# Side-chain changes in a minibinder against RecX

The target, bacterial regulatory protein RecX: MGGRSAKGRGSGRGRKEHDPDEERREAKEYALLLLSYRMRSEAETRERLSRRGYAPDLIAATVLDLSRVGLLDDREFSRGWIRNRLATNPAGRRVIRLELGRKGIDAAIIDEALREIENEYDERALAMRVARKKIGQYGGLDRGIVRRRLVALLARRGFEYGVIEEVVRELLEPEQGG

The starting binder, 72 residues long: SRERFGFLGRILAGIAKLFEPDDAVVNIANVLNFAKKVLSKEGYEELVKIAEEIMRENGLDVEKFRKLLKES

Predicted complex (target, then binder):
């Protein structure tokens, strides 16, 4: 079967194994099956079609068709992915860019997605949550050591240094609250 | 979930634009058979009504669709 699916009962042509019109339809049907499970990036969809055995020109045409009708949309994919990613395990902008880049999303699209959810993305609150969860493991350590470890943790998670400075200052400020 | 329901509805509308009429009917039915496994009964029934409306708007064969759903 490879990346082709013979249709035994279509328009009476299910027994033809190499009908270009049938193969075009089958590629779209397979892509729709993938999308029924969840939204996917164009890159992932291309990879899955390639693994199925479809030729590069057919893959390009299929992805184009799906994009034209709005079923593949890397901008929408990126926004949804970021929201779910942050709900699962908070991270800063640098890590988000890295991970979406690894999924084949153009840098311009990633930056646009981050801007479009800016009102929903509170990096300071996320960094604070990460730091509060970790700080309890530093009991008994010198304040300077705790500060360095929190800074390193938040930097690894991809938070901006201005945000890190604010969060660490707030957590380590003794009785200065207002 | 409501998000899954919304995306499945978009897939149905896309099928009407992607396929010739007879193929569109079959593929819409296939999506409904998938949706039956992942949606609540109420969500599934609502999606069937949306599918019928999409088919009516696009001149697709609703009776063929209903027959395909019963056969699955």
């Amino acid at each position: 079967m490879g990346g082709r699916s013979a249709k035994g009962r279509g328009s009476g042509r299910g027994r033809k194994e190499h009908d270009p019109d049938e193969e075009r339809r089958e590629a779209k049907e397979y892509a729709l099956l993938l999308l029924s499970y969840r939204m996917r990036s164009e890159a992932e969809t291309r990879e899955r079609l390639s693994r199925r055995g479809y030729a590069p020109d057919l893959i390009a045409a299929t992805v184009l068709d799906l994009s034209r009708v709005g079923l593949l949309d890397d901008r929408e994919f990126s926004r949804g992915w970021i929201r779910n990613r942050l709900a699962t395990n908070p991270a800063g902008r640098r890590v988000i860019r890295l991970e979406l880049g690894r999924k084949g999303i153009d840098a311009a699209i990633i930056d646009e997605a981050l801007r479009e959810i800016e009102n929903e993305y509170d990096e300071r609150a996320l960094a604070m949550r990460v730091a509060r969860k970790k700080i309890g493991q530093y009991g008994g350590l010198d304040r300077g050591i705790v500060r360095r470890r929190l800074v390193a943790l938040l930097a690894r998670r991809g938070f901006e240094y201005g945000v890190i400075e604010e969060v660490v200052r707030e957590l380590l400020e003794p009785e200065q609250g207002g | 979930s409501r998000e899954r329901f919304g995306f499945l509805g978009r897939i149905l509308a896309g099928i009407a634009k992607l396929f010739e009429p007879d193929d569109a009917v079959v593929n819409i039915a296939n999506v409904l058979n998938f949706a039956k496994k992942v949606l609540s009964k109420e969500g599934y029934e609502e999606l069937v009504k949306i599918a019928e409306e999409i088919m009516r708007e696009n001149g697709l064969d609703v009776e063929k669709f209903r027959k395909l759903l019963k056969e699955s």

The site is mostly helical. Target residues R25 to Y37 present charged groups and the leucines L32, L33 and L35, with R38 and M39 in the following loop. A second target stretch contributes D65, L66, V69, G70, L71 and E76. The binder meets these with helix 1, helix 2 and the loop between them.

Every structure and outcome here is computed, not measured, with the effect of each change inferred from a model's assessment of the predicted interface. Each candidate is built on the running best and compared with it.

## Helix 1 and the loop

The first candidate makes I11→H and I15→K, replacing isoleucines that rest on target L35 and L32, respectively. By the model, it is far less likely to bind. No reliable pose emerges, plausibly because polar groups are poor partners for two leucines.

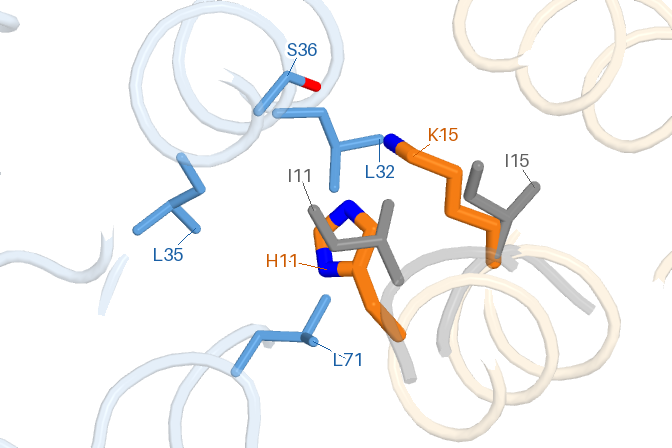
I11→H and I15→K overlaid on the earlier pose near target L32 and L35, with old side chains gray, new ones orange and target residues blue. Dashes in these pictures mark polar contacts in a single prediction; some don't hold up in repeat predictions, and the text doesn't count them.

Next come K17→I and F19→K. K17 lies against target V69, while F19, in the loop, contacts target R25, K28, E29 and L32. The modelled interaction gets much weaker, and the binder's placement is uncertain. Lysine may both lose the ring's broad packing and be repelled by target R25 and K28.

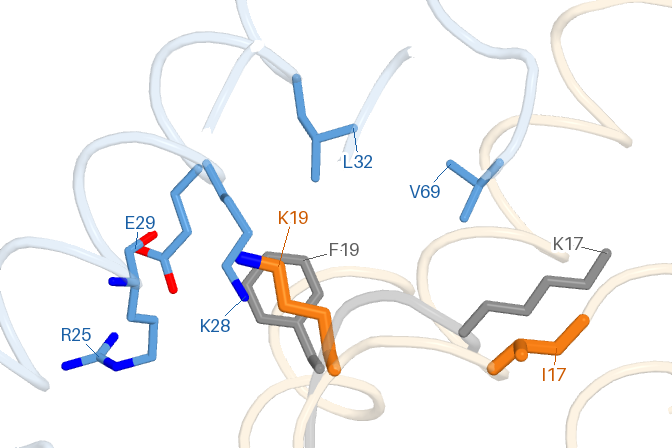
F19→K and K17→I overlaid on the earlier pose, with target R25, K28, E29, L32 and V69.

R10→K alters a residue that hydrogen-bonds to the backbone of target G70 and forms a salt bridge with target E76. Its companion, D22→E in helix 2, has no steady contact to lose. This candidate is predicted to bind more tightly and becomes the running best. K10 keeps the salt bridge and trades the hydrogen bond for packing on target L71. E22 stays clear of the target, so lysine is the likelier, though unproven, cause.

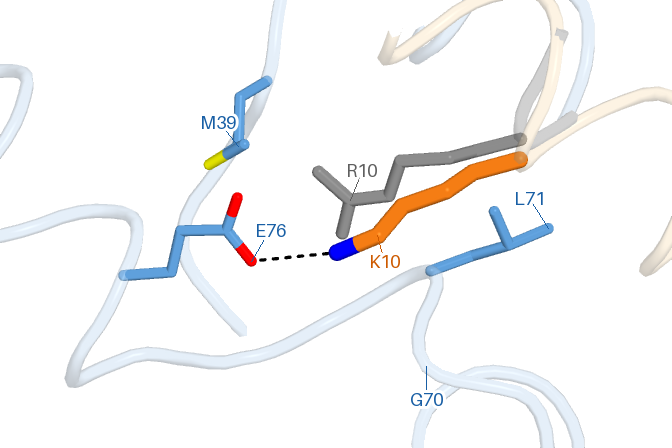
R10→K beside target G70, L71 and E76.

## The aromatic positions

F19→Y and F34→Y add hydroxyls to the loop ring and to a helix 2 ring lying on target S36 and Y37. Predicted binding is much weaker, with no dependable pose. Either hydroxyl might be buried without a partner.

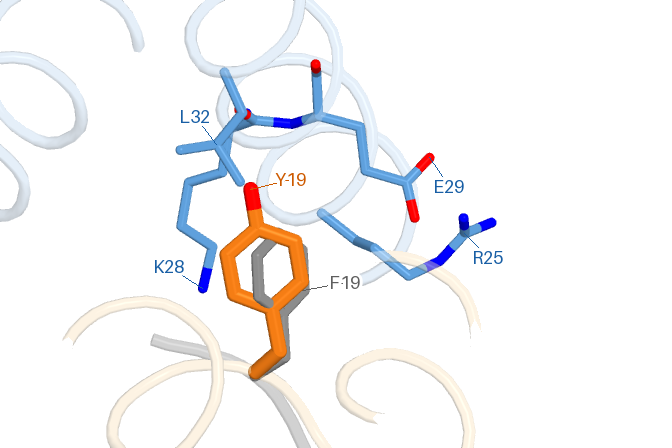
F19→Y overlaid on the earlier pose, with target R25, K28, E29 and L32.

Another candidate combines F7→I, L8→N, N27→Y and F34→S. In helix 1, F7 covers target L35 and M39, and L8 grazes target S36. In helix 2, N27 hydrogen-bonds to target E29, and F34 meets target S36 and Y37. The model finds binding far less likely and cannot settle on a pose. Losing two rings and an amide could remove several supports at once.

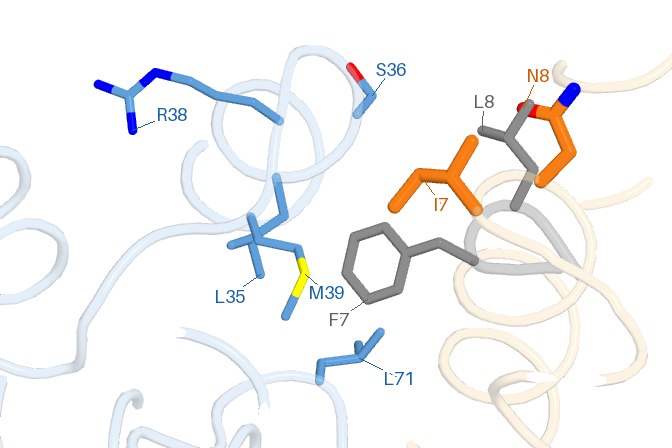
F7→I and L8→N near target L35, S36 and M39.

F7→W enlarges the ring on target L35 and M39, while F19→R replaces the one spanning target R25 to L32. The modelled interaction weakens sharply, leaving no trustworthy pose. Tryptophan may be too bulky, and arginine brings positive charge toward two basic target residues.

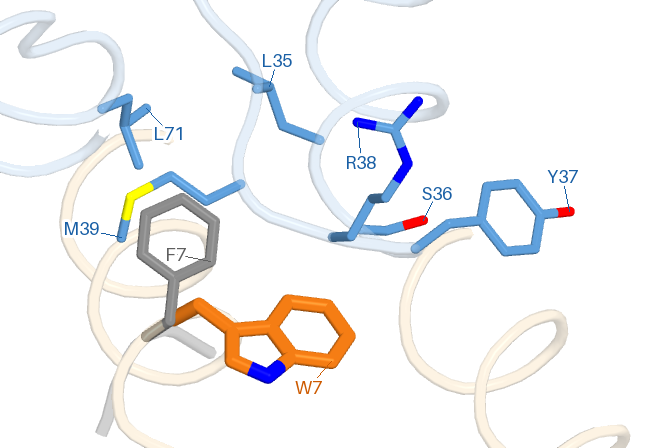
F7→W near target L35, R38 and M39.

## Both sides of the loop

K17→Q changes the residue on target V69, and V31→E a helix 2 valine that only brushes target S36. The model rates this candidate more likely to bind, and both changes carry forward. Q17 still rests on target V69, while E31 gains a hydrogen bond to target S36. That bond may explain the gain, although removing the charge at 17 could also contribute.

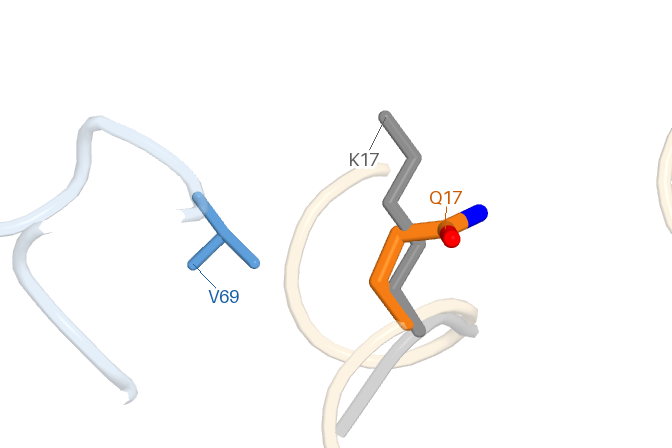
K17→Q beside target V69.

K10→I, I11→F, I15→V and F19→W then arrive together. They affect the salt bridge to target E76, the isoleucine on target L35 and L71, the isoleucine on target L32, and the loop ring. The candidate is predicted to bind far more weakly and has no clear pose. Isoleucine cannot form the salt bridge, and resizing three hydrophobic side chains probably disturbs the fit.

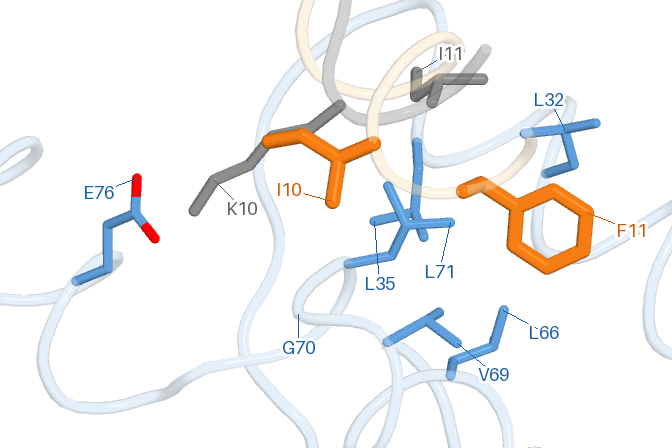
I11→F and K10→I near target L35, L71 and E76.

F19→Y is next paired with D23→F, in helix 2; both original residues touch target R25. Binding becomes much less likely by the model, which offers no firm placement. The hydroxyl may be unwelcome, or an acid may suit the target arginine better than a second ring does.

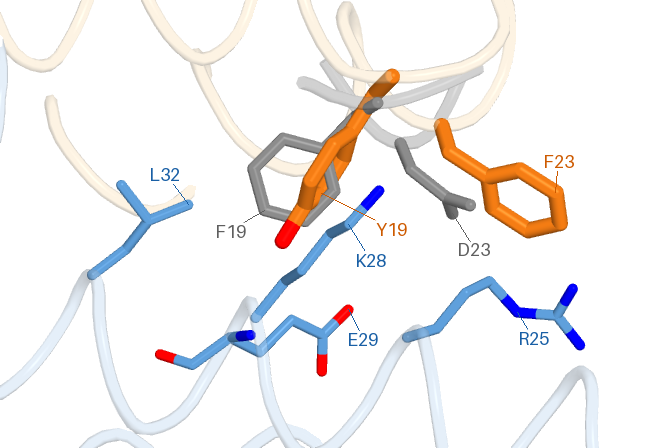
F19→Y and D23→F with target R25, K28, E29 and L32.

I15→Y puts a ring where isoleucine meets target L32, and E31→N shortens the side chain bonded to target S36. The modelled interaction is far weaker and the pose unresolved. Tyrosine could crowd the leucine, while asparagine might not reach the serine.

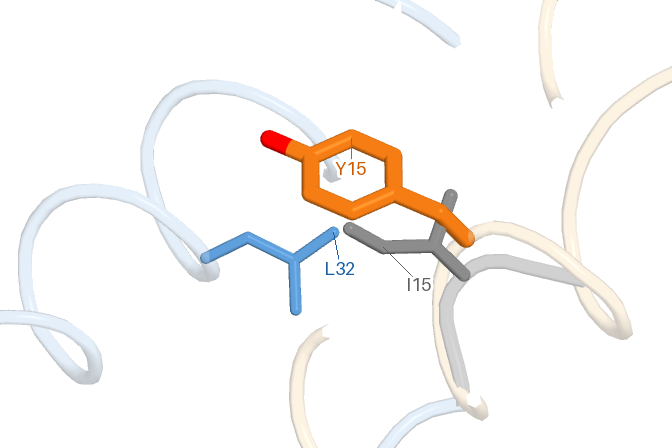
I15→Y beside target L32.

The following candidate carries K10→L, I11→E, L18→F and D23→S. K10 pairs with target E76, I11 covers target L35 and L71, and D23 touches target R25. L18 lies among target K28, D65, L66 and V69, with a backbone hydrogen bond to target K28. Predicted binding falls steeply, and no convincing pose remains. Removing a salt bridge and placing an acid against leucines are both plausible causes.

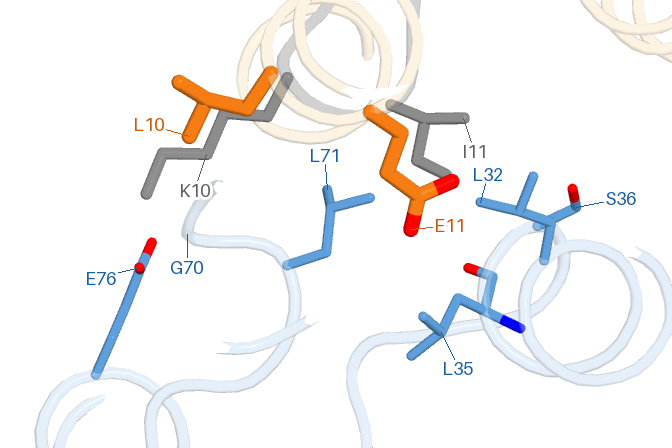
I11→E and K10→L overlaid on the earlier pose near target L35, L71 and E76.

## Helix 2 and its neighbors

E31→Q and F34→L alter the hydrogen bond to target S36 and the ring on target S36 and Y37. They come with V38→T and, in helix 3, E45→K, both at positions without steady target contact. The modelled interaction gets stronger, making this the running best. Q31 now bonds to the backbone of target L32, L34 packs against target L33, and binder R4 gains a hydrogen bond to the backbone of target S36. Helix 2 may sit more comfortably, but no single change can take the credit.

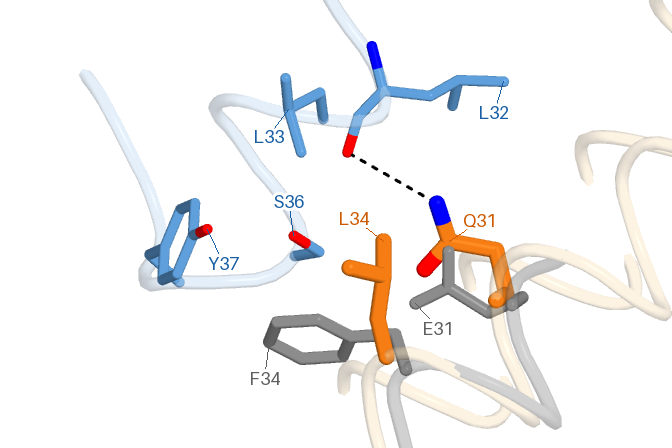
F34→L and E31→Q with target L32, L33, S36 and Y37.

## Along the face of helix 1

K10→R restores arginine opposite target E76, and I15→L reshapes the side chain on target L32. This candidate is predicted to bind much more weakly. R10 keeps the salt bridge and regains its bond to target G70, L15 still meets target L32, and binder D23 forms a salt bridge with target R25. However, binder Q31 and L34 lose their contacts with target L32 and L33, and binder L18 no longer packs against target K28. Small changes in helix 1 may therefore displace helix 2.

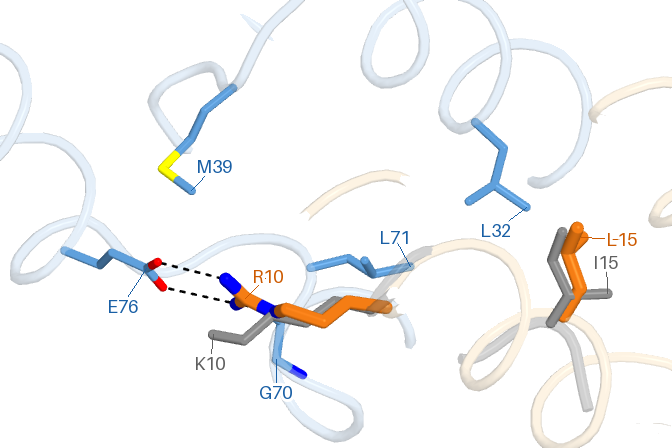
K10→R and I15→L near target L32, G70 and E76.

F7→W, G14→W, F19→Q and N27→I form the next set. F7 covers target L35, M39 and L71, G14 skims target V69 and L71, F19 spans target R25 to L32, and N27 bonds to target E29. By the model, binding is far less likely, with no credible pose. Tryptophan probably lacks room at the glycine position, and the loop ring and a hydrogen-bonding amide are lost too.

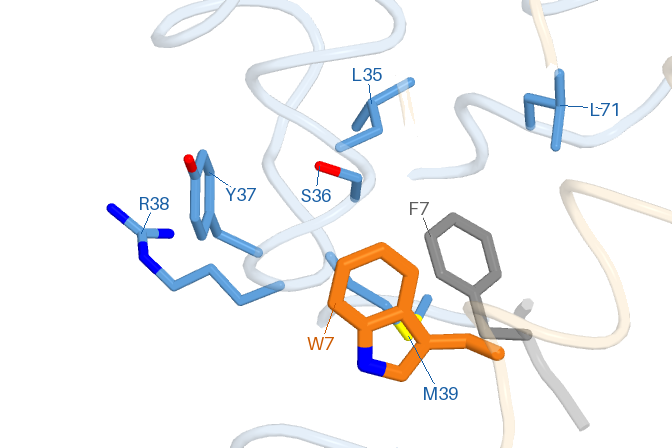
F7→W with target L35, M39 and L71.

L8→Q replaces a leucine in slight contact with target S36, alongside F19→Y at target R25, K28, E29 and L32. The modelled interaction gets much weaker. Q8 makes no steady contact, and Y19 retains only target K28 and L32. Binder F7 shifts from target L71 to R38 and binder K10 reaches target G70, while binder R4 and L18 lose their hydrogen bonds. The hydroxyl may unseat the loop, although tyrosine is never tested alone.

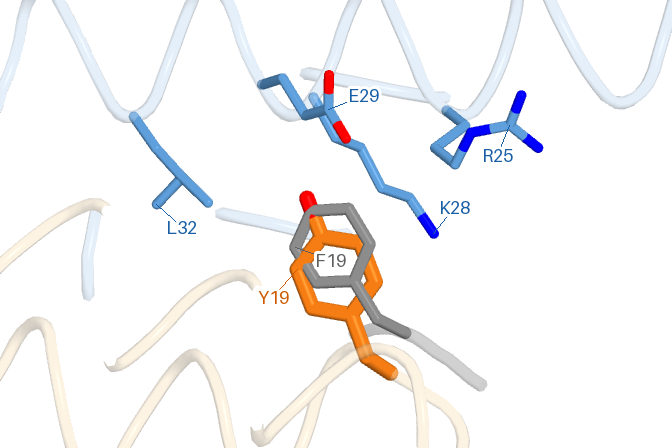
F19→Y with target R25, K28, E29 and L32.

R4→E reverses the charge of the residue bonded to the backbone of target S36, and F7→H changes the ring on target L35, M39 and L71. The prediction is weaker binding. E4 has no steady contact, as expected if the arginine was donating the hydrogen bond. H7 bonds to the backbone of target L35 and touches target R38 and M39, and binder I11 reaches target L32. These gains apparently do not offset the lost contacts at binder positions 4, 31 and 34.

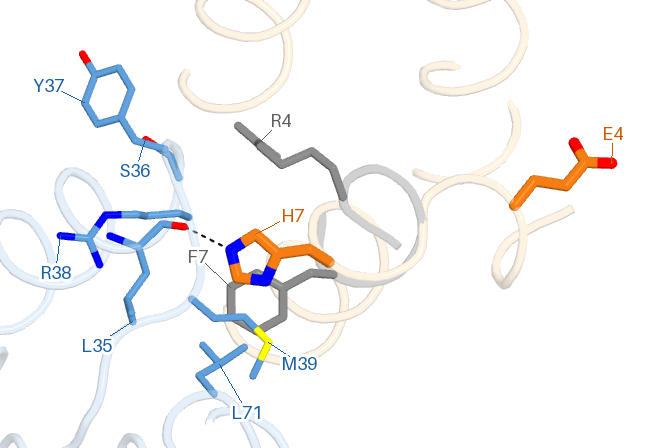
F7→H and R4→E near target L35, S36, R38 and M39.

L18→M alters the leucine among target K28, D65 and V69, and Q31→R the glutamine bonded to the backbone of target L32. The model makes this candidate far less likely to bind. M18 keeps those contacts and adds target L32 and L66, but R31 only grazes the target, and binder R4 and N27 lose their hydrogen bonds. Arginine may be too long here, loosening helix 2 despite methionine's wider reach.

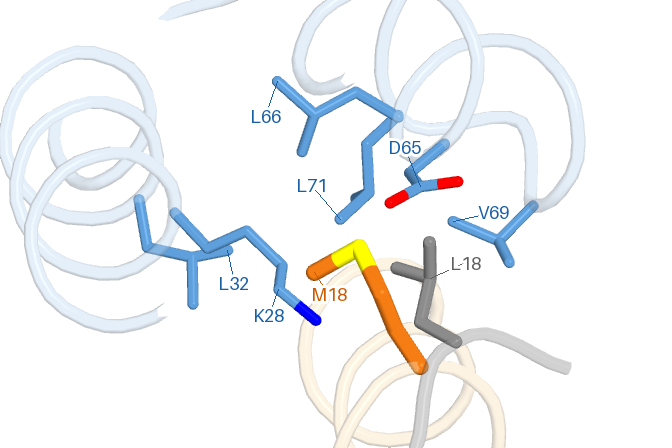
L18→M among target K28, L32, D65, L66 and V69.

## What the RecX site favors

The best design overall is the candidate that introduces Q31 and L34: SRERFGFLGKILAGIAQLFEPEDAVVNIANQLNLAKKTLSKEGYKELVKIAEEIMRENGLDVEKFRKLLKES

Relative to the start, it carries R10→K, K17→Q, D22→E, V31→Q, F34→L, V38→T and E45→K. It is predicted to bind much more tightly, with a confidently modelled interface.

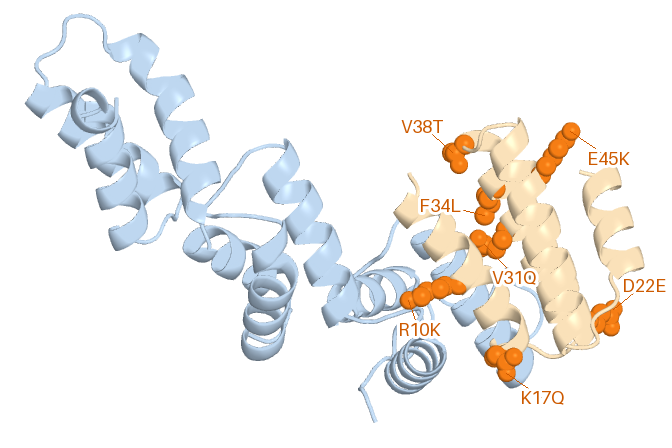
The final complex, with the target pale blue, the binder pale orange and side chains that differ from the start as orange spheres.

Because changes always come in groups, preferences at single positions are inferences. The predictions favor a closely fitted hydrophobic face: binder F7 and I11 on target L35 and L71, I15 on target L32, L18 by target V69, and F19 across target R25, K28, E29 and L32. Every candidate altering one of these fares worse in the model, even with similar side chains.

Around that face, the predictions favor lysine at binder position 10 for target E76, and hydrogen bonds from binder R4, N27 and Q31 to target S36, E29 and L32, respectively. Leucine at binder position 34 suits target L33, while positions 17 and 22 tolerate polar replacements. The changes to avoid are charges or extra bulk on the hydrophobic face, loss of the loop phenylalanine, and new contacts that cost helix 2 its hold on the target.